Interviewer: The starting design is a nanobody against a bacterial phosphopantetheine attachment site.

Target sequence: MRGSKPLADAERTQTEAAITALVSRALGDPQQPKPQPHDEFRALGLDSQSLVALIATVERQFGIQFGLDTPPEAFASIAQLTDEVRRLSSAQIAN

Starting nanobody: QVQLQESGGGLVQAGGSLRLSCAASGRTDSLYKIGWFRQAPGKEREFVTAIGSSGGSTNYADSVKGRFTISRDNAKNTAYLQMNSLKPEDTAVYYCAGLVLLLSGPSGAAVYWGQGTQVTVSS

Modelled complex:
């Protein structure tokens, strides 16, 4: 029996966890607390080159491409990035 | 701040070719994507193509696939649009756009636009 809302929540949680891990690697400081979904990237201490590399890795890992029309807020936090990744993945661009 | 300057527009006969350039200047170190939009008279601005920072991540509107090619020279901070097999329906003002990832504003990114260059394809 294919679930609807509980399965979608699990998929979101999996996507969010994957992005959180990528952000943690980009931060590179094992002493820093685990980033939370709503922490803004600017407050976490990412620099511009690290953010560019992170976004490129997200595109590759999820098989998506962020367009020039992507809402700018999508790049502000783990939660916002997760929402946009899921939106693009559900459009089946990776197929 | 990033500034974008288009060049290479003009008048060309159907079936012909043009090459557009978009030179980026300013703080270009976080210029993640650069691309082209176009706007024909009486129509909304539409996406044409974009290229990512690595140069291998390209995307094309269906209407231009196989005819247009985007490329990027990171040493010159310039993107190029090679337009082949031009049709009258390609007539538009072509705008360069750049997606810059930002860590200093309320949003994580901003899009910068050039002034546009006219491409006119006569039949």
């Amino acid at each position: 029996m294919r679930g609807s809302k509980p399965l979608a929540d699990a998929e979101r949680t999996q996507t969010e966890a994957a992005i959180t891990a990528l952000v943690s690697r980009a931060l590179g400081d094992p002493q820093q607390p685990k980033p939370q979904p709503h922490d803004e990237f600017r407050a976490l201490g990412l620099d511009s080159q690290s953010l560019v590399a992170l976004i490129a890795t997200v595109e590759r890992q999820f098989g998506i491409q962020f367009g020039l029309d992507t809402p700018p807020e999508a790049f502000a936090s783990i939660a916002q990035l997760t929402d946009e990744v899921r939106r693009l993945s559900s459009a089946q661009i990776a197929n | 701040q990033v500034q974008l300057q288009e060049s290479g527009g003009g008048l060309v006969q159907a079936g012909g070719s043009l090459r557009l350039s978009c030179a980026a200047s300013g703080r270009t170190d976080s210029l993640y994507k650069i691309g082209w939009f176009r706007q024909a008279p009486g129509k909304e601005r539409e996406f044409v193509t974009a290229i990512g920072s690595s140069g291998g991540s390209t995307n094309y509107a269906d209407s231009v696939k196989g005819r247009f090619t985007i490329s990027r020279d990171n040493a010159k901070n310039t993107a190029y649009l090679q337009m082949n097999s031009l049709k009258p329906e390609d007539t538009a003002v072509y705008y360069c756009a750049g997606l810059v990832l930002l860590l200093s504003g309320p949003s994580g990114a901003a899009v910068y636009w050039g002034q546009g260059t006219q491409v006119t394809v006569s039949s």

How does it sit?

Designer: All structures and binding effects here are computed, not observed. Numbering runs sequentially along each chain, without an antibody scheme.

In CDR1, binder Tyr32 lies against target Val52, Ile55, Ala56 and Glu59, while binder Lys33 forms a salt bridge to that glutamate. Framework Phe37 and CDR2's Ala50 meet target Leu68. CDR3 spreads Leu99, Leu101 and Leu103 over a hydrophobic target surface including Phe41, Leu51 and Phe75, and reaches target Pro72.

Interviewer: Binder Ala109 rests on target Pro72 and Phe75. After A109S, how well does the nanobody bind?

Designer: Probably better, so this variant becomes the current lead. Ser109 keeps target Phe75 and forms a backbone-to-backbone hydrogen bond with Pro72, though binder Ser107 loosens from that proline. Serine may favor a better loop conformation.

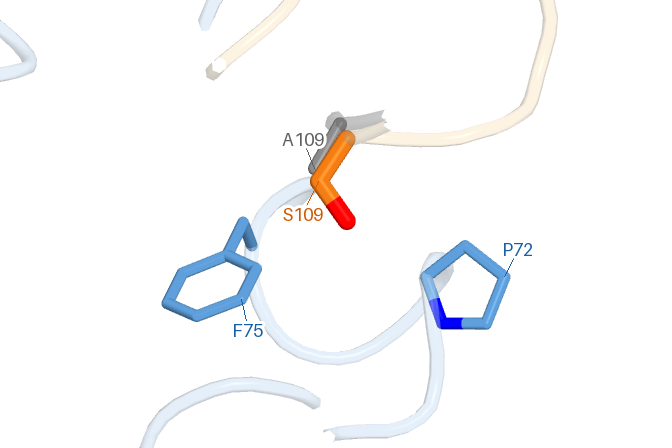
A109S beside target Pro72 and Phe75, with the old side chain gray, the new one orange and target residues blue. Throughout, dashed lines are the polar contacts of just the one model drawn; the discussion ignores those that don't recur across predictions.

Interviewer: Gly52 in CDR2 has no stable target contact. Is G52S likely to make the binder stickier?

Designer: No, likely less sticky. Serine finds no partner, and binder Tyr32 loses its hydrogen bond to target Ala56. The added side chain may nudge neighboring loops.

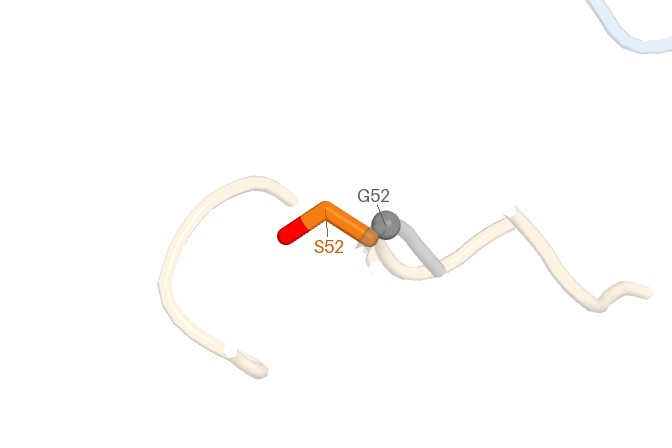
G52S, with no target residue near enough to draw.

Interviewer: Binder Tyr32 hydrogen-bonds to target Ala56 and Glu59, Leu103 covers target Phe41 and Leu51, and Ser109 meets target Pro72 and Phe75. Should Y32I/L103D/S109Y go into affinity maturation?

Designer: No; it is predicted to undermine binding severely. No reliable pose emerges. Putting aspartate's charge on a hydrophobic patch is a plausible cause, though the mutations aren't separated.

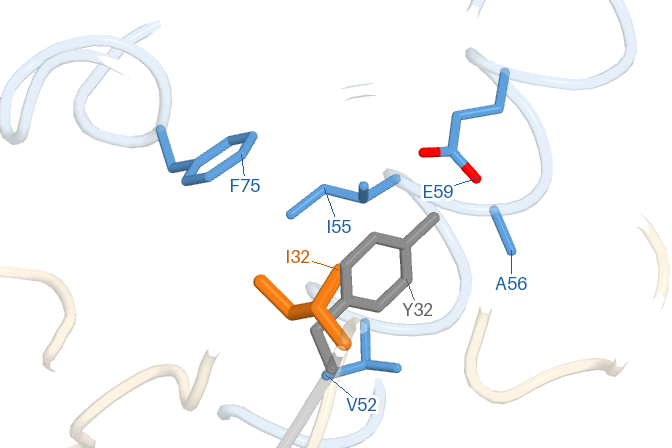
Y32I with target Val52, Ile55, Ala56 and Glu59.

Interviewer: Binder Tyr32 and Lys33 share target Glu59, while Pro106 in CDR3 grazes target Ala76. How is binding after Y32K/K33R/P106L?

Designer: Probably far weaker, with no dependable placement. Adjacent positive charges may suit this partly hydrophobic site poorly, or losing proline may loosen CDR3.

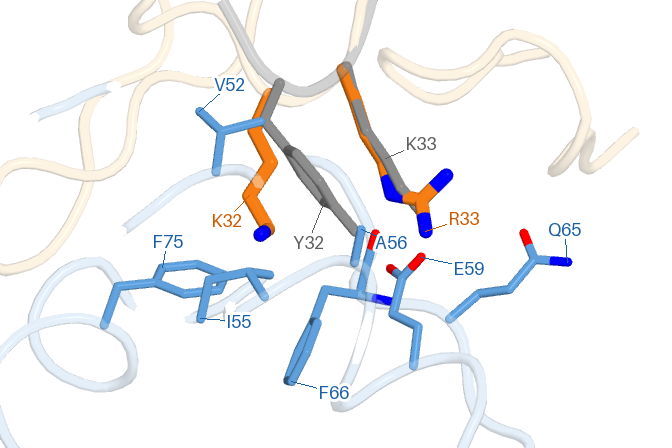
K33R and Y32K laid onto the earlier pose, near target Val52, Ile55, Glu59 and Phe66.

Interviewer: Ser57 in CDR2 brushes target Glu59 and Gln65. Is S57R likely to make it stickier?

Designer: No, likely less sticky. Arginine lies against target Gln65 and hydrogen-bonds to Ile64's backbone, so the contacts don't explain the loss.

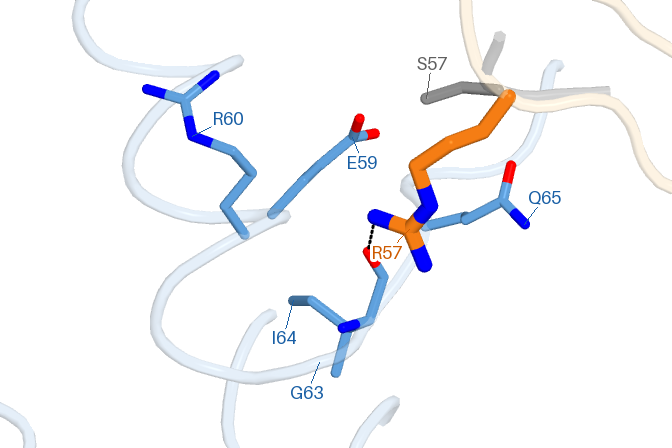
S57R with target Glu59, Ile64 and Gln65.

Interviewer: Binder Leu99 contacts target Leu68 and Phe75, while binder Leu102 and Ser107 skim target Leu51 and Pro72, respectively. Does L99I/L102K/S107W belong in the maturation round?

Designer: No; predicted binding falls sharply, and the pose is uncertain. Altered branching, new charge or tryptophan's bulk could each disturb CDR3.

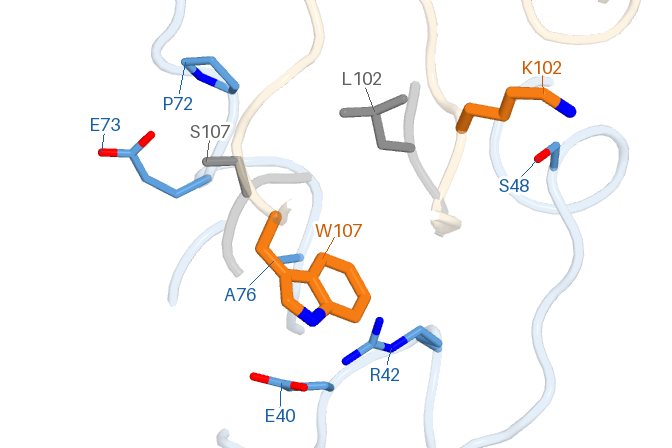
S107W and L102K with target Arg42, Ser48, Pro72 and Ala76.

Interviewer: Binder Leu101 nestles among target Leu51, Val52, Ile55 and Phe75. Binder Ser107 grazes target Pro72, whose backbone bonds to binder Gly108. How does L101I/S107P/G108P bind?

Designer: Probably much less well. Ile101 keeps the same partners, Pro107 meets target Pro72, and Pro108 trades the backbone bond for target Glu73, Phe75 and Ala76. Hydrogen bonds even appear elsewhere, so contacts explain little. Consecutive prolines might strain the loop.

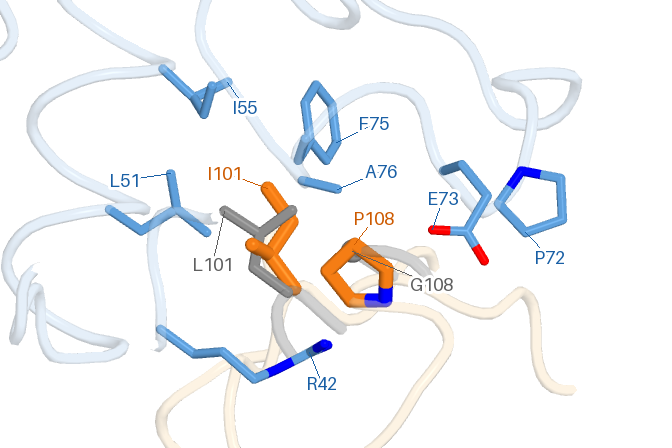
L101I and G108P with target Leu51, Ile55, Pro72 and Phe75.

Interviewer: Ser30 in CDR1 skims target Ser48 and Val52, binder Ser57 skims target Glu59 and Gln65, and binder Gly108 bonds to target Pro72. Would S30P/S57A/G108L be stickier?

Designer: No, likely far less sticky. Pro30 meets target Ser48, Ala57 brushes target Gln65, and Leu108 reaches target Ala76. However, the bond from position 108 disappears and binder Tyr32 leaves target Ala56, which may outweigh the new packing.

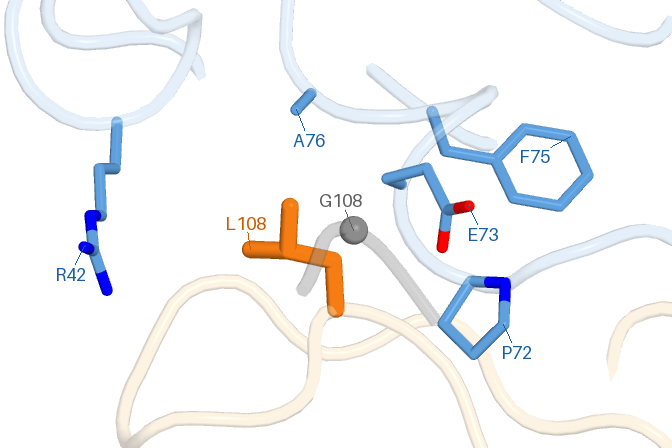
G108L with target Pro72, Phe75 and Ala76.

Interviewer: Binder Tyr32 lies along the target's Val52–Glu59 stretch, Ser109 holds target Pro72 and Phe75, and CDR3's Val111 grazes target Leu68. Should Y32W/S109G/V111F go forward?

Designer: No; it is expected to damage binding badly, and no convincing pose remains. The larger aromatics may crowd the interface.

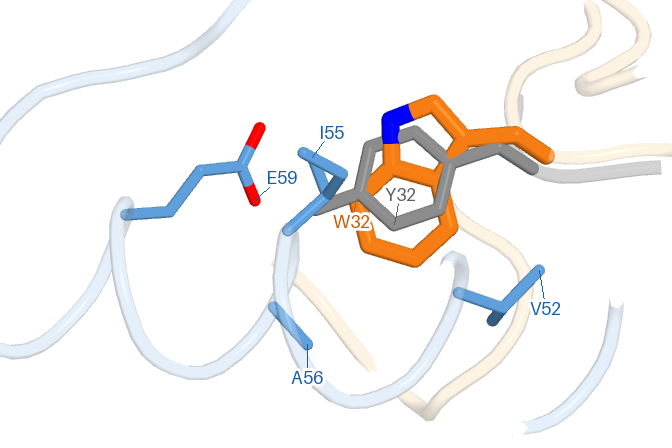
Y32W with target Val52, Ile55, Ala56 and Glu59.

Interviewer: Binder Lys33 engages target Glu59 and Phe66, while binder Leu99 and Ser109 share target Phe75. After K33P/L99D/S109W, how well does it bind?

Designer: Probably far less well, without a trustworthy pose. Proline cannot form the salt bridge, and aspartate is costly to bury against hydrophobic residues. Either could contribute, as could tryptophan's size.

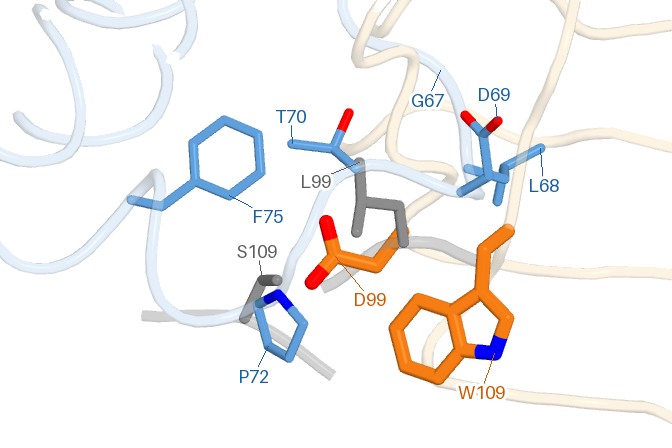
S109W and L99D laid onto the earlier pose, near target Leu68, Pro72 and Phe75.

Interviewer: Gly98 in CDR3 only just reaches target Leu68. Is G98V likely to add stickiness?

Designer: No, likely a large loss. Valine still only grazes Leu68, and binder Asp29 and Leu103 gain contacts with target Ser48, which doesn't explain the drop. The loop's base may need glycine's small size or backbone freedom.

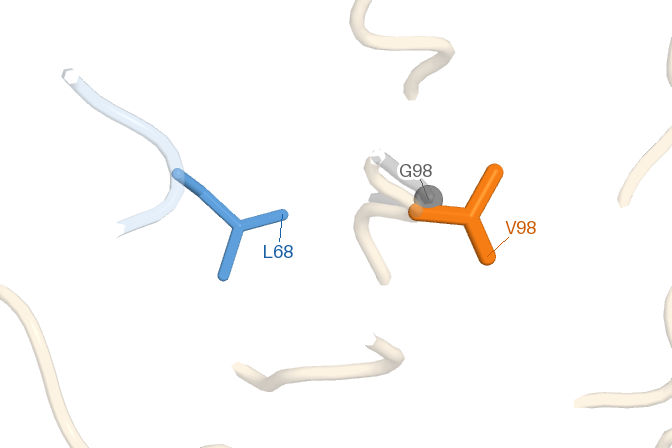
G98V beside target Leu68.

Interviewer: Binder Tyr32 bonds to target Ala56 and Glu59, Leu102 brushes target Leu51, and Gly108 bonds to target Pro72. Should Y32I/L102D/G108P enter the maturation round?

Designer: Yes; it is predicted to boost binding and becomes the current lead, retaining A109S. Ile32 touches just target Val52, Asp102 grazes target Ser48, and Pro108 exchanges the backbone bond for packing against target Pro72, Phe75 and Ala76. Binder Lys33 gains target Leu68, while binder Leu103 leaves target Arg42 and bonds through its backbone to target Ser48.

A lone proline may set the loop favorably, but no mutation can take sole credit. Y32I and G108P each appear in much poorer variants, so context seems to matter.

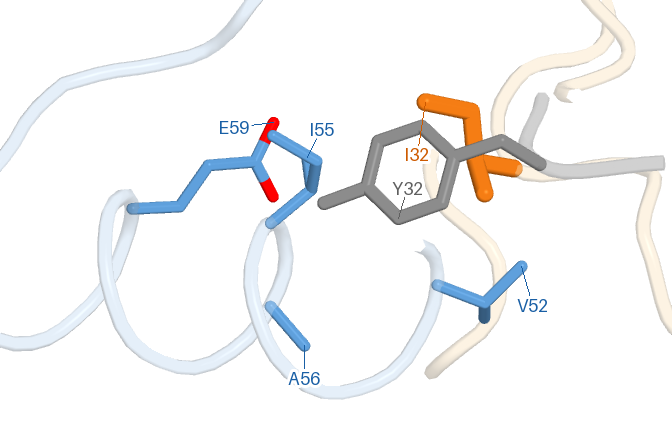
Y32I beside target Val52, Ile55, Ala56 and Glu59.

Interviewer: Binder Asp102 has only that light touch on target Ser48. How is binding after D102T?

Designer: Probably weaker. Threonine grazes the same serine, and binder Leu103 regains target Arg42, so contacts offer no clear cause. Aspartate's charge or backbone preferences may help.

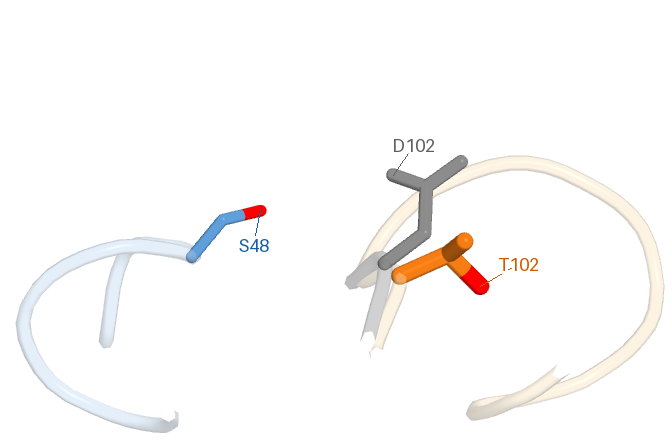
D102T beside target Ser48.

Interviewer: Binder Lys33 pairs with target Glu59, while binder Leu101 and Leu103 cover the patch around target Leu51. Is K33S/L101M/L103S likely stickier?

Designer: No, likely much less sticky, with its placement unresolved. Short, polar serines presumably replace neither the salt bridge nor leucine's hydrophobic packing.

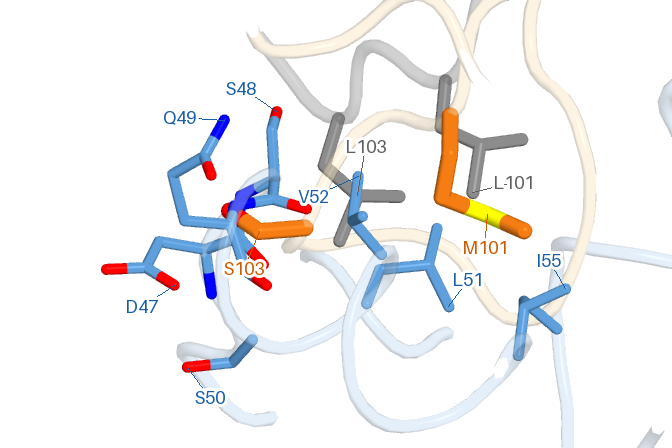
L103S and L101M laid onto the earlier pose, near target Asp47, Ser48, Leu51 and Ile55.

Interviewer: Binder Lys33 also bonds to target Gln65 and Phe66, CDR1's Gly35 skims target Leu68, and binder Ser109 rests on target Phe75. Should K33R/G35A/S109I advance?

Designer: No; modelled binding suffers greatly. Arg33 keeps the salt bridge but loses Gln65, Ala35 presses on Leu68, and Ile109 adds target Pro72. Binder Ile32 gains target Phe75 as binder Leu99 loses it, and binder Leu101 loses target Ile55. Extra bulk may displace those leucines.

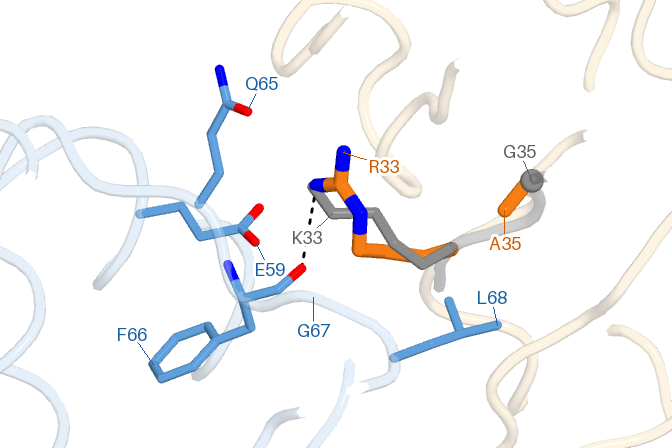
K33R and G35A with target Glu59, Gln65, Phe66 and Leu68.

Interviewer: Asp29 in CDR1 brushes target Gln49 and Val52. After D29S, how well does it bind?

Designer: Probably about as well, so the current lead stays. Serine hydrogen-bonds to target Gln49, perhaps merely replacing a bond to water.

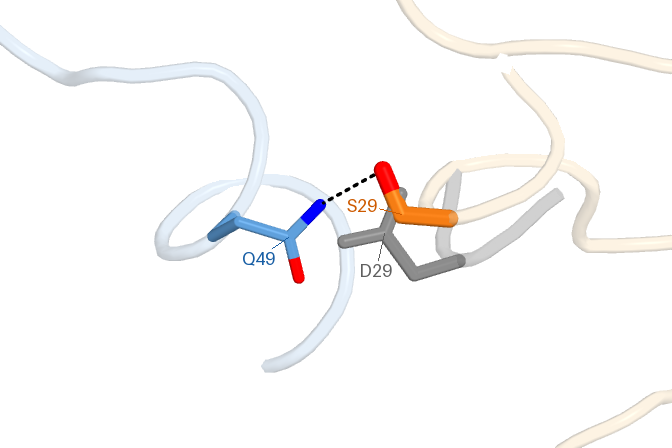
D29S beside target Gln49.

Interviewer: In CDR3, Asp102 grazes target Ser48, Gly105's backbone bonds to target Arg42, and Ser109 meets target Phe75. Would D102Y/G105S/S109G make it stickier?

Designer: No, likely far less sticky. Tyr102 has no lasting partner and Ser105 loses the arginine bond, although Gly109 bonds to target Pro72. Despite some new packing elsewhere, binder Leu101, Leu103 and Pro108 each lose an interaction, suggesting that CDR3 shifts.

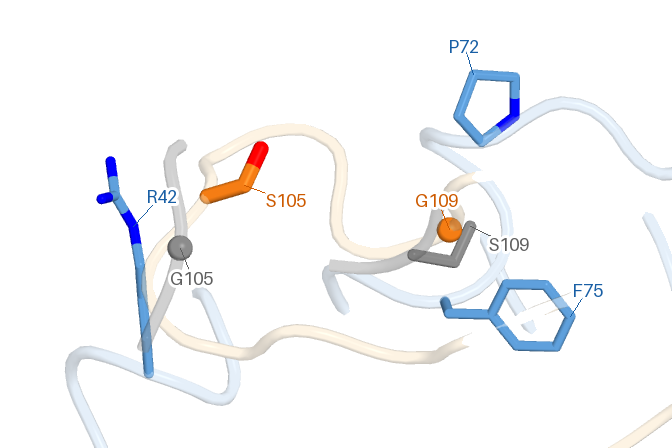
S109G and G105S with target Arg42, Pro72 and Phe75.

Interviewer: Binder Ile32 touches target Val52, Pro108 covers target Pro72, Phe75 and Ala76, and binder Ser109 shares Phe75. Is I32L/P108G/S109P one for affinity maturation?

Designer: No; it is predicted to undermine binding. Leu32 moves to target Ile55, Gly108 merely brushes target Arg42, and Pro109 covers target Pro72 and Phe75. Binder Asp102 gains a bond to target Ser48, while binder Leu103 loses target Asp47. The relocated proline may not repay the packing lost at 108.

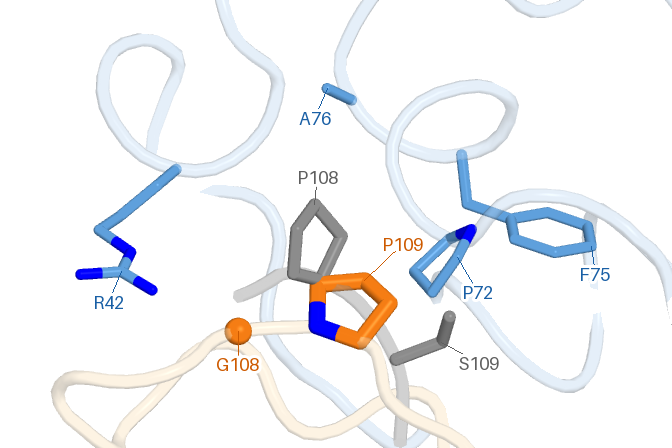
P108G and S109P with target Arg42, Pro72, Phe75 and Ala76.

Interviewer: Which design comes out best overall?

Designer: The one carrying Y32I/L102D/G108P/A109S. It is predicted to bind far better than the start, with a confidently modelled interface.

Final sequence: QVQLQESGGGLVQAGGSLRLSCAASGRTDSLIKIGWFRQAPGKEREFVTAIGSSGGSTNYADSVKGRFTISRDNAKNTAYLQMNSLKPEDTAVYYCAGLVLDLSGPSPSAVYWGQGTQVTVSS

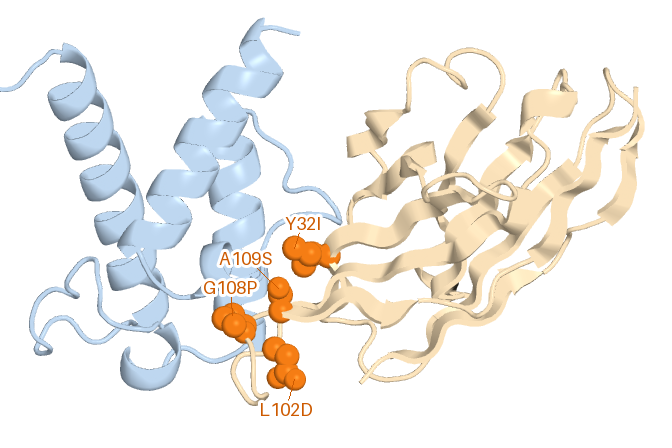
The final complex, with the target pale blue, the binder pale orange and side chains differing from the start as orange spheres.

Interviewer: What does this target want from a binder?

Designer: The predictions favor a hydrophobic center with polar anchors. Binder Leu99, Leu101 and Leu103 cover the target surface around Phe41, Leu51, Ile55 and Phe75, with binder Ile32 on target Val52 and framework Phe37 on target Leu68. Binder Lys33 supplies a positive charge for target Glu59 and hydrogen bonds to target Gln65 and Phe66. The backbones of binder Leu103 and Gly105 hold target Ser48 and Arg42, respectively.

Single mutations in the binder favor serine over alanine at 109, aspartate over threonine at 102, serine over arginine at 57, and keeping glycine at 52 and 98. Support for Ile32, Pro108, the leucines and the lysine rests on contacts and combined mutations, so it is less certain.

The predictions disfavor variants that put polar residues in place of those leucines, replace Lys33 or add bulk at 109. Extra contacts alone are a poor guide, since several variants gain them while predicted binding falls.